The starting design was a 92-residue minibinder that sat with its β-strands against a helix and a neighbouring strand of the target, a bacterial VOC domain-containing protein.

Target sequence: MKAGHIELPVSDPVRSMKFYTEVLGFKLDVNQDNRFIWLTSNGYTLLLRPGKPATGDFSASPNLCLYVADVAGAVHRLAAHGVQLIEHSSCIHFRDPDGHWFQVANPGDDHSSDAASGA

Starting design: GGYTLNKPFRARAINKKTGKKAVIEIVEAAEFKGEPTFLVRIKEENDYPYYSAMNESQLKEFFKKYTAEPENFGILRDEKGKERVLKLEDFQ

Computed backbone of the complex, before any changes:
Amino acid sequence: MKAGHIELPVSDPVRSMKFYTEVLGFKLDVNQDNRFIWLTSNGYTLLLRPGKPATGDFSASPNLCLYVADVAGAVHRLAAHGVQLIEHSSCIHFRDPDGHWFQVANPGDDHSSDAASGA
Amino acid sequence: GGYTLNKPFRARAINKKTGKKAVIEIVEAAEFKGEPTFLVRIKEENDYPYYSAMNESQLKEFFKKYTAEPENFGILRDEKGKERVLKLEDFQ
Repeated sequence: MKAGHIELPVSDPVRSMKFYTEVLGFKLDVNQDNRFIWLTSNGYTLLLRPGKPATGDFSASPNLCLYVADVAGAVHRLAAHGVQLIEHSSCIHFRDPDGHWFQVANPGDDHSSDAASGA
Repeated sequence: GGYTLNKPFRARAINKKTGKKAVIEIVEAAEFKGEPTFLVRIKEENDYPYYSAMNESQLKEFFKKYTAEPENFGILRDEKGKERVLKLEDFQ
């Protein structure tokens, strides 16, 4: 078996396409009728498709970690776009418009694994 | 951006509405539309810390929600190397 992509249900595919490309820096690969949005980041593939995501806390939900060289600068840029960021156990979490969870981290720091106090 | 925060600003506070204790920090600076914007870290009692971006006017409005005491002053440096001291009274 080979991993293909991760699929995210979104309430407004066009709104989410703009957020993922303009704020998160994903590249648009294919837009199928403004309903199925294929995105890439350095070979990683996301599909945004119509649906209603379940709400949940970041500790009980999948988190997609976005690597950056300058975490503080990325946090500031995200906050300037109106994204609320939460700190827990030295990790920075945030949500997309539909509540899908992300992290921002430096790849050098991520190698020490998640040191969360539980979950 | 065009600004660097050489020294973070920190204050201890109490939320006037809820009575919760808080720590409010300015931890980063950048430039937006020719003026400084600040990355503010807020840790209220029993909540996760969170970050918000604010300009000086937004910080002044934000601090109205709190009774605050400074723990230090911040130092903001522009691209030309000119430094400015950030004090709690600048946001009240």

The binder's fifth strand paired with the target's strand through backbone hydrogen bonds, Pro49 to Glu87 and Tyr51 to Leu85. Around that pairing, the binder's Tyr48 and Tyr50 packed against the target, and its Arg41 formed a salt bridge with the target's Glu87. The binder's Leu39, Tyr51 and Ala53 lay against the target helix, between Val75 and Ala80. All the structures and binding changes described here are computational predictions, and none was observed in an experiment.

The first design carried Y48F, in a binder loop where the tyrosine packed against the target's Phe58, Ile86 and His88. The score was essentially unchanged. Phenylalanine kept all three contacts, suggesting that the hydroxyl added little to the ring. The starting design remained the parent sequence, the running best on which each new design was built.

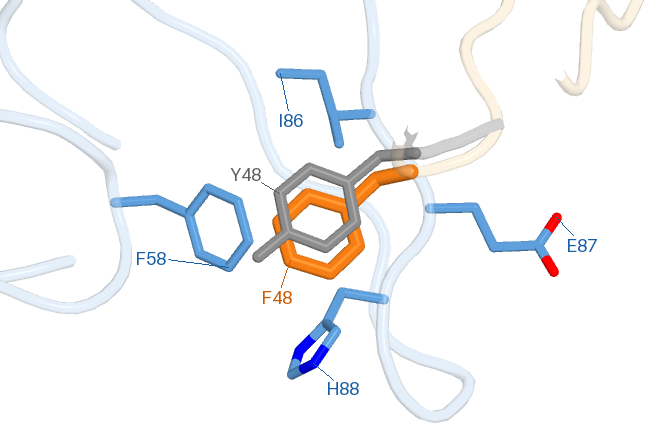
Y48F beside the target's Phe58, Ile86, Glu87 and His88, with the old side chain gray, the new one orange and target residues blue. Only one of the repeated predictions is pictured each time, with dashes for its possible hydrogen bonds; only those that persist from model to model count as bonds in the text.

P49W replaced the fifth-strand proline that packed on the target's Glu87 and shared a backbone hydrogen bond with it. This design was superior by the score and became the parent sequence. Tryptophan kept the backbone bond but made no new contact, so the contacts do not explain the gain. Proline lacks an amide hydrogen and fits poorly in most strands, and its removal may have favored the paired conformation.

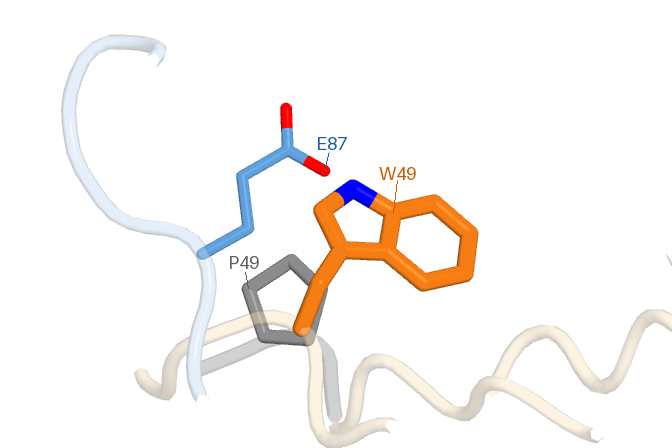
P49W next to the target's Glu87.

Further along that strand came Y51L. Besides its backbone bond to the target's Leu85, the tyrosine packed on Val75, Leu85 and Glu87 and hydrogen-bonded to Glu87. By the model, the leucine version was about as likely to bind, and the parent sequence stood. Leucine retained only the backbone bond and the packing on Leu85, while the binder's Leu39 lost touch with the target's His76. A sizeable aliphatic side chain could apparently serve here without the bond to Glu87.

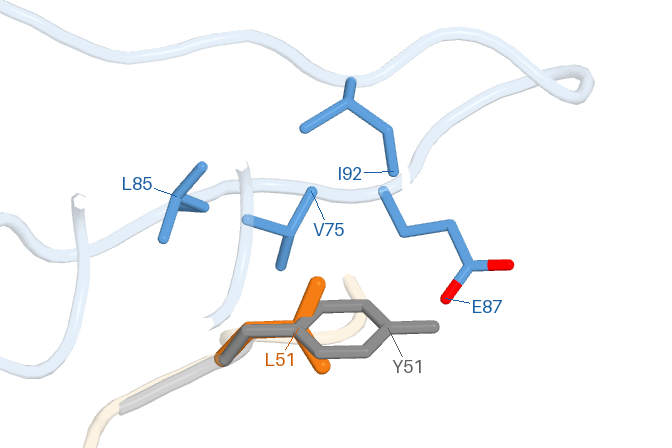
Y51L among the target's Val75, Leu85, Glu87 and Ile92.

Y48F/Y51R changed both the binder tyrosine on the target's Phe58, Ile86 and His88 and the one on Val75, Leu85 and Glu87. The pair proved inferior by the score. Phe48 kept its contacts, and Arg51 held on to Leu85 and formed a salt bridge with Glu87, but no longer packed on Val75. Since Y48F alone had been neutral, arginine was the likelier cause, perhaps because the salt bridge could not repay placing a charge beside hydrophobic residues.

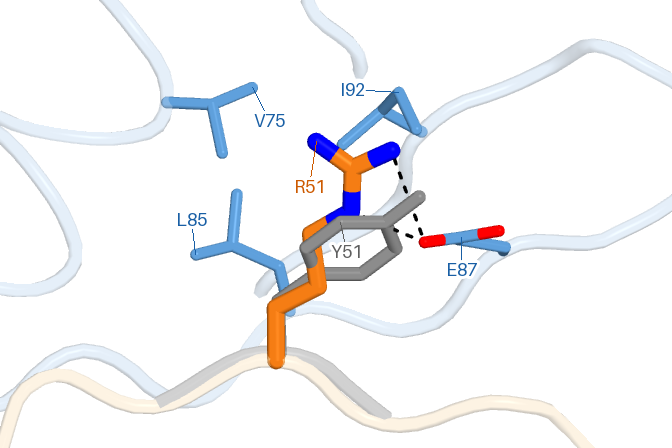
Y51R with the target's Val75, Leu85, Glu87 and Ile92.

In Y48F/Y51E, the same two tyrosines were replaced, one over the target's Phe58 patch and the other between Val75, Leu85 and Glu87. The model judged this design far less likely to bind and could not place it reliably on the target. A carboxylate at position 51 would face both nonpolar side chains and the negative charge of Glu87, a plausible double penalty.

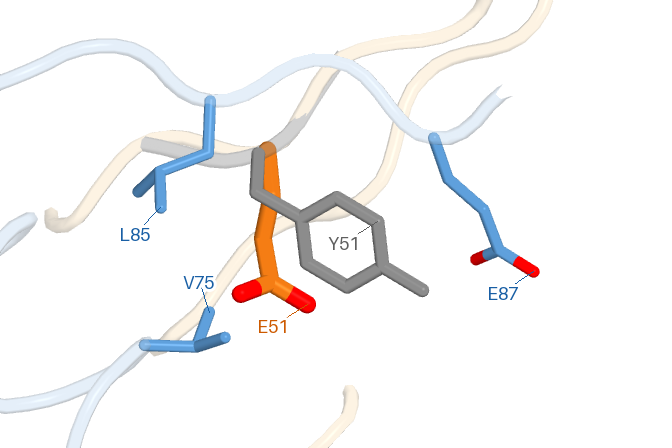
Y51E laid onto the earlier design's pose, near the target's Val75, Leu85 and Glu87.

On the binder's third strand, A30Y enlarged an alanine that only grazed the target's His76. The score hardly moved, and the edit was not kept. The tyrosine did pack on His76, but added contact at this margin of the interface seemed to be worth little.

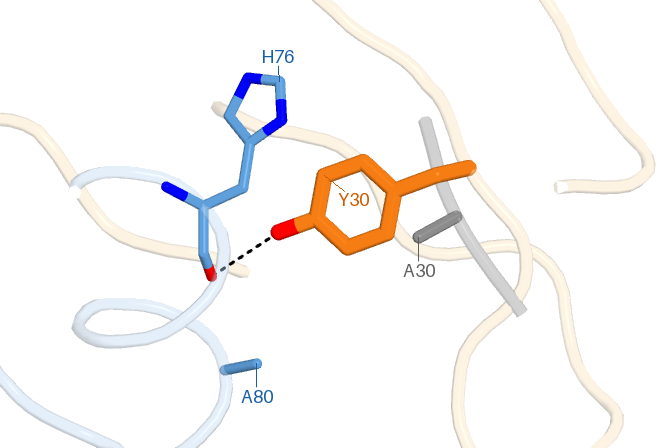
A30Y near the target's His76 and Ala80.

Y48Q/Y51F exchanged the ring lying on the target's Phe58, Ile86 and His88 for an amide, and removed the hydroxyl from the tyrosine bonded to Glu87. The result was inferior by the score. Gln48 merely brushed its neighbours, while Phe51 packed on Val75, Leu85 and Ile92 without the bond to Glu87. Elsewhere, the binder's Tyr50 lost its packing, its Thr37 gained a hydrogen bond to the target's His76, and its Glu28 settled on Ala72, near the like charge of Asp70. Either edit could have been responsible for the decline.

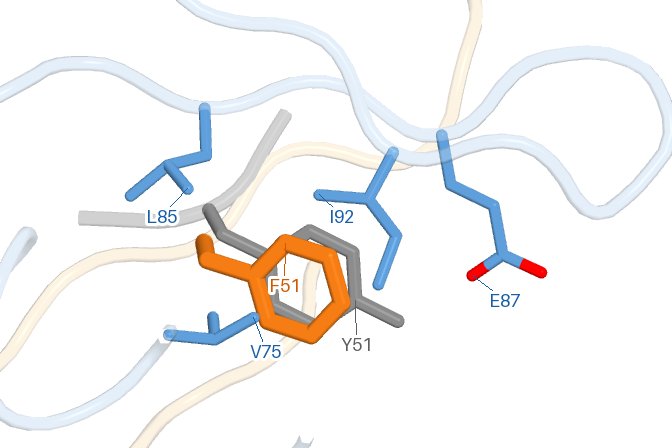
Y51F with the target's Val75, Leu85, Glu87 and Ile92.

T37V/L39A altered the binder's fourth strand, where the threonine lightly touched the target's His76 and the leucine packed on Val75 and His76. Predicted binding became far less likely, and no dependable arrangement of the complex emerged. Shortening the leucine probably left a gap against the helix, although the valine's share cannot be separated out.

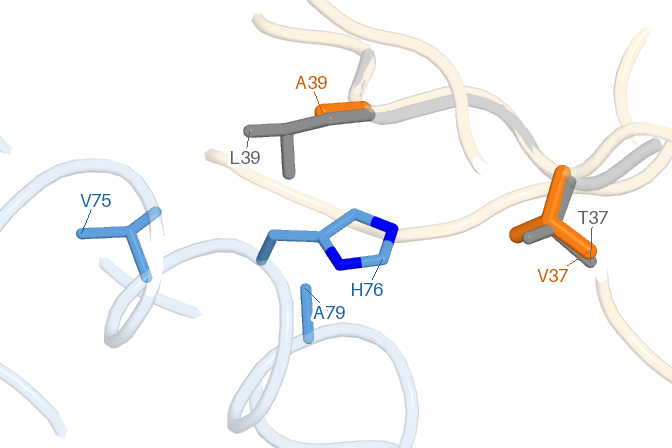
T37V/L39A opposite the target's Val75, His76 and Ala79.

A53F put a phenyl ring where the binder's alanine rested on the target's Ala79 and Ala80. By the score this was far inferior, with no trustworthy placement of the binder. Alanines facing alanines allow a close approach of strand and helix, and there may have been no room for a long, rigid ring.

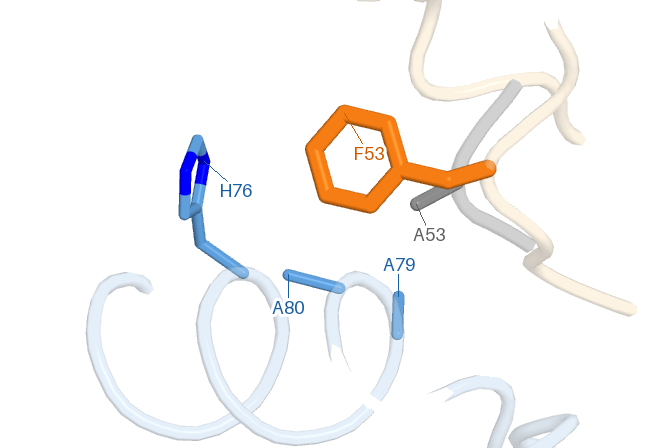
A53F facing the target's His76, Ala79 and Ala80.

L39F/R41Q combined edits to the leucine on the target's Val75 and His76 and to the arginine paired with Glu87. This design was less likely to bind, by the model. Phe39 packed on His76 and Ala79 but left Val75, Gln41 found no stable partner, and the binder's Glu28 stopped packing on His76. The missing salt bridge and the shifted helix packing were both plausible costs.

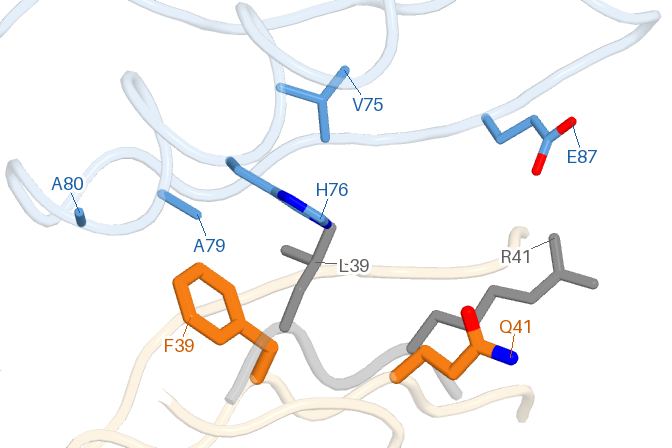
L39F/R41Q with the target's Val75, His76, Ala79, Ala80 and Glu87.

Next was A30N/Y51A, changing the alanine at the fringe of the target's His76 and the tyrosine on Val75, Leu85 and Glu87. It came out inferior by the score. Asn30 made no lasting contact, Ala51 kept only the backbone bond to Leu85, and the binder's Leu39 lost its packing on Val75. Emptying the tyrosine's site seems the more probable cause, though neither edit was tested alone.

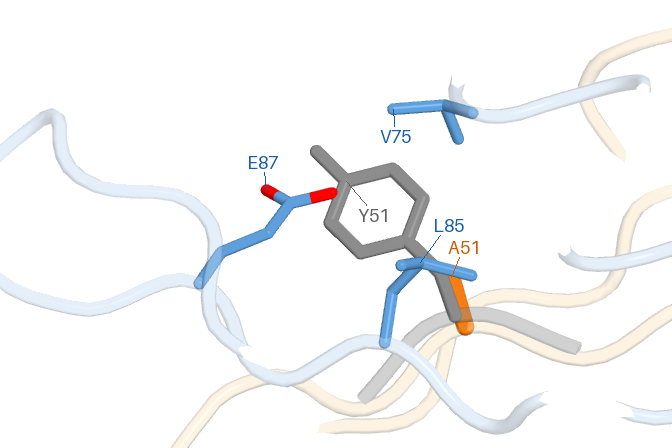
Y51A beside the target's Val75, Leu85 and Glu87.

F38Y added a hydroxyl to a fourth-strand phenylalanine that had only slight contact with the target's His76. The model rated binding about equally likely, so the parent sequence was retained. Tyrosine stayed just as remote, as one would expect for a side chain that probably points away from the interface.

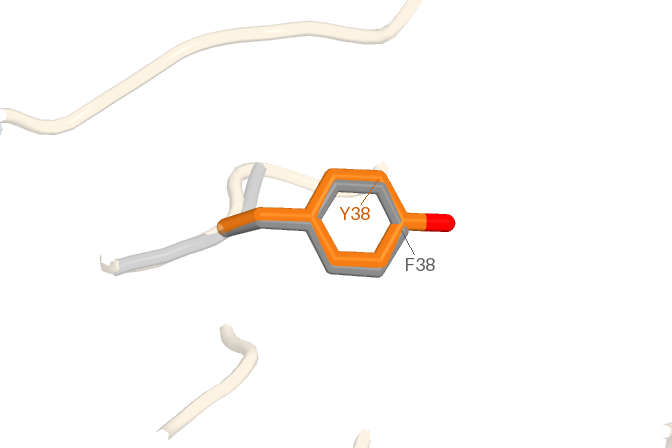
F38Y, with no target residue close enough to be drawn.

Y51E was then made on its own, replacing the tyrosine that packed on the target's Val75 and Leu85 and bonded to Glu87. The design was far inferior by the score. Again the model found no convincing complex, showing that the glutamate was sufficient for the collapse without Y48F. Repulsion from Glu87 and burial of a charge remained the likely reasons.

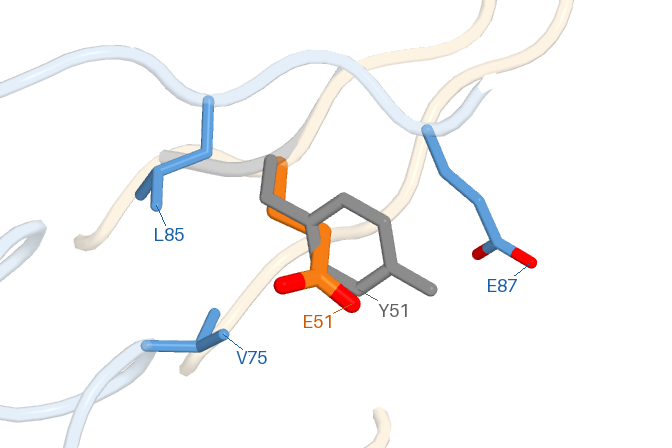
The single edit Y51E laid onto the earlier design's pose, with the target's Val75, Leu85 and Glu87.

R41Q, also made singly, took the charge off the arginine that formed the salt bridge with the target's Glu87. By the model, binding became less likely. Glutamine made no persistent contact, and the binder's Glu28 lost a hydrogen bond to the target's His76. The shorter, neutral side chain evidently could not stand in for the ion pair, and this edit could account for the earlier decline with L39F/R41Q.

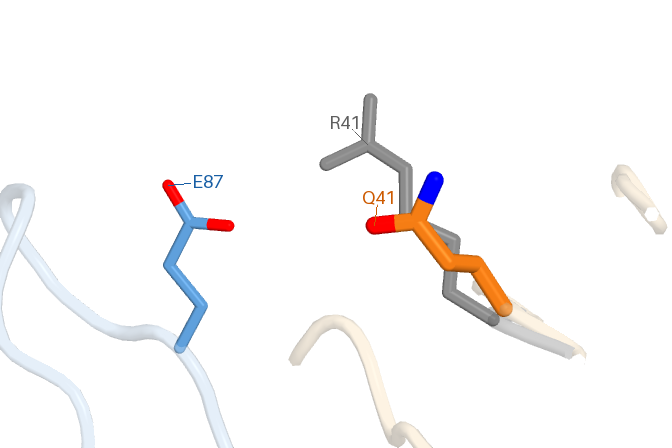
R41Q opposite the target's Glu87.

A29F/S52T changed two binder residues with only glancing contacts, the alanine near the target's His76 and the serine near Ala79 and Gln84. This combination was superior by the score, and both edits joined P49W in the parent sequence. The new side chains were no more engaged than the old, leaving the gain unexplained by contacts. Phenylalanine and threonine both favor β-strands and may have steadied the binder's sheet, but neither can be credited individually.

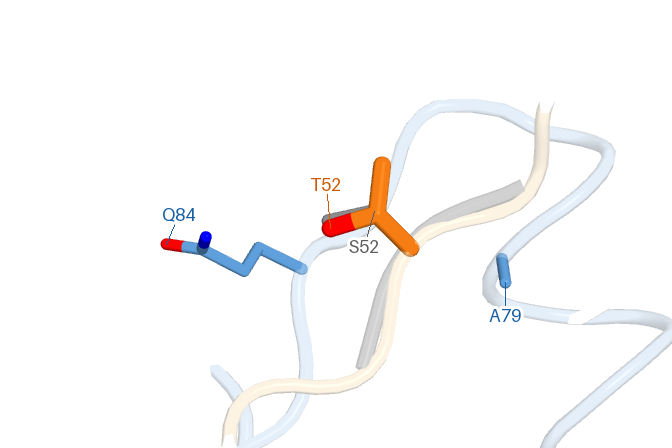
S52T near the target's Ala79 and Gln84.

On that background, Y51F removed just the hydroxyl from the tyrosine that lay on the target's Val75, Leu85 and Glu87 and hydrogen-bonded to the last of these. The model found the design less likely to bind. Phenylalanine kept the packing and the backbone bond, and even reached Ile92, but lost the side-chain bond to Glu87. That loss cannot be the whole story, because leucine had given up the same bond at no apparent cost in an earlier parent sequence. Perhaps a ring extending to the carboxylate needs a polar tip, whereas the shorter leucine stops before it.

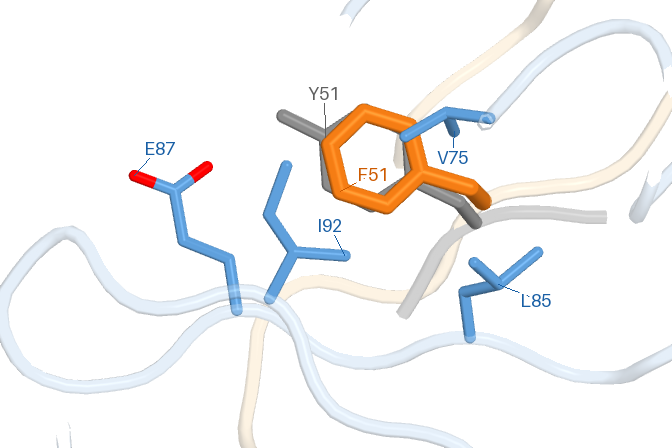
The single edit Y51F among the target's Val75, Leu85, Glu87 and Ile92.

E28H replaced a third-strand glutamate that packed on the target's His76. By the score the design was far superior, and it became the parent sequence. Histidine packed on Ala72, Gly73 and His76 and hydrogen-bonded to His76. Its flat ring probably suited the shallow surface left by the helix's alanine and glycine, and the edit also removed a negative charge from the neighbourhood of the target's Asp70.

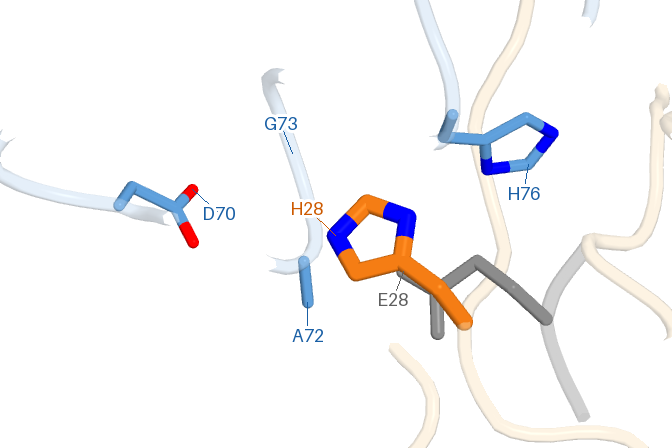
E28H with the target's Asp70, Ala72, Gly73 and His76.

A53I introduced a branched side chain in place of the alanine on the target's Ala79 and Ala80. The predicted likelihood of binding was much the same, and alanine stayed. Isoleucine kept both contacts and added His76, which the binder's Ala30 now also packed against. The site could thus take more than a methyl group, suggesting that phenylalanine's difficulty had been its greater reach and rigid shape.

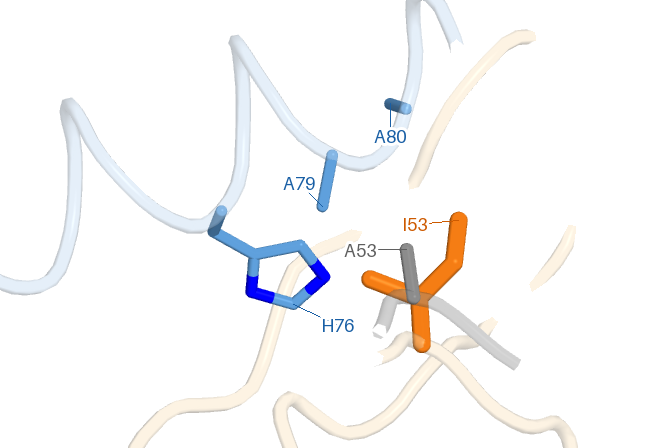
A53I against the target's His76, Ala79 and Ala80.

A30E placed an acid at the binder alanine that skimmed the target's His76. It was neither superior nor inferior by the score, and was not carried forward. Glutamate packed on His76 and Arg77 and formed a salt bridge with Arg77, but the binder's Phe32 lost its packing on both and moved to the target's His81. The new contacts may simply have displaced ones of similar value.

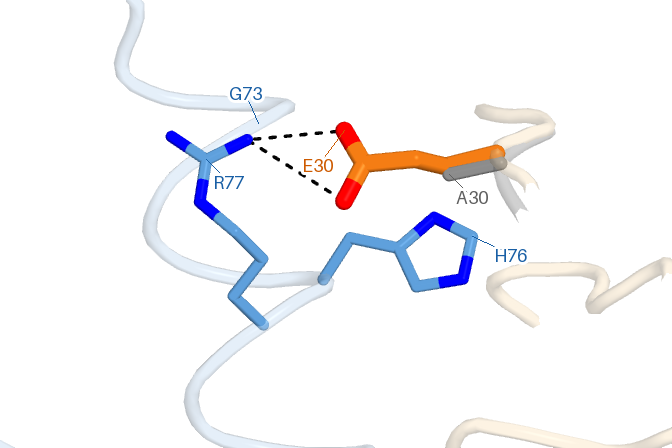
A30E near the target's Gly73, His76 and Arg77.

The best design overall was therefore the one carrying E28H/A29F/P49W/S52T. It was far more likely to bind than the starting design, by the model, and its interface was predicted with confidence.

Final design: GGYTLNKPFRARAINKKTGKKAVIEIVHFAEFKGEPTFLVRIKEENDYWYYTAMNESQLKEFFKKYTAEPENFGILRDEKGKERVLKLEDFQ

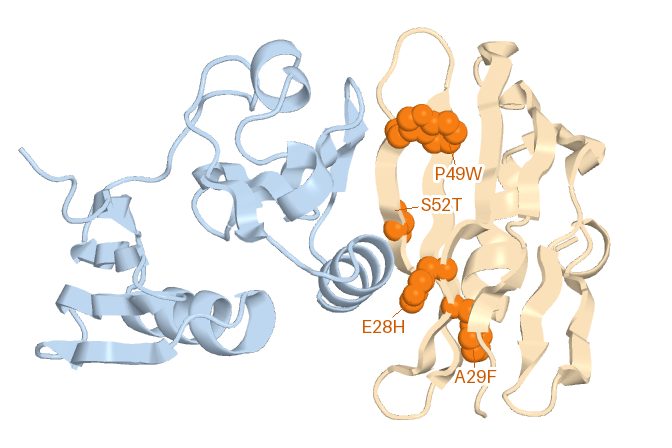
The whole final complex, with the target pale blue, the binder pale orange and the side chains that differ from the start shown as orange spheres.

For this target, the predictions favor a binder that pairs a strand with the backbone of Leu85 and Glu87 while covering the adjacent helix. Along the binder's pairing strand, they prefer tryptophan to proline at position 49, and tyrosine at 51, with leucine a tolerated substitute. Arginine at 41 supplies the countercharge for the target's Glu87, and either tyrosine or phenylalanine at 48 covers its Phe58, Ile86 and His88. Against the helix, the model favors histidine at binder position 28, lying over Ala72, Gly73 and His76, and alanine or isoleucine at 53. Leu39 is best kept on the target's Val75 and His76, although it was only ever changed alongside another edit. The binder's Phe32 and Thr37 complete the helix packing, and Phe29 and Thr52 are favored as a pair despite little direct contact.

The changes to avoid, by these predictions, are above all an acid at binder position 51 and a large ring such as phenylalanine at 53. Loss of the charge at 41 and phenylalanine at 51 are also disfavored, as probably are arginine or alanine at 51 and a shortened side chain at 39. Extra contacts from positions 30 and 53, even a new salt bridge, brought no predicted benefit.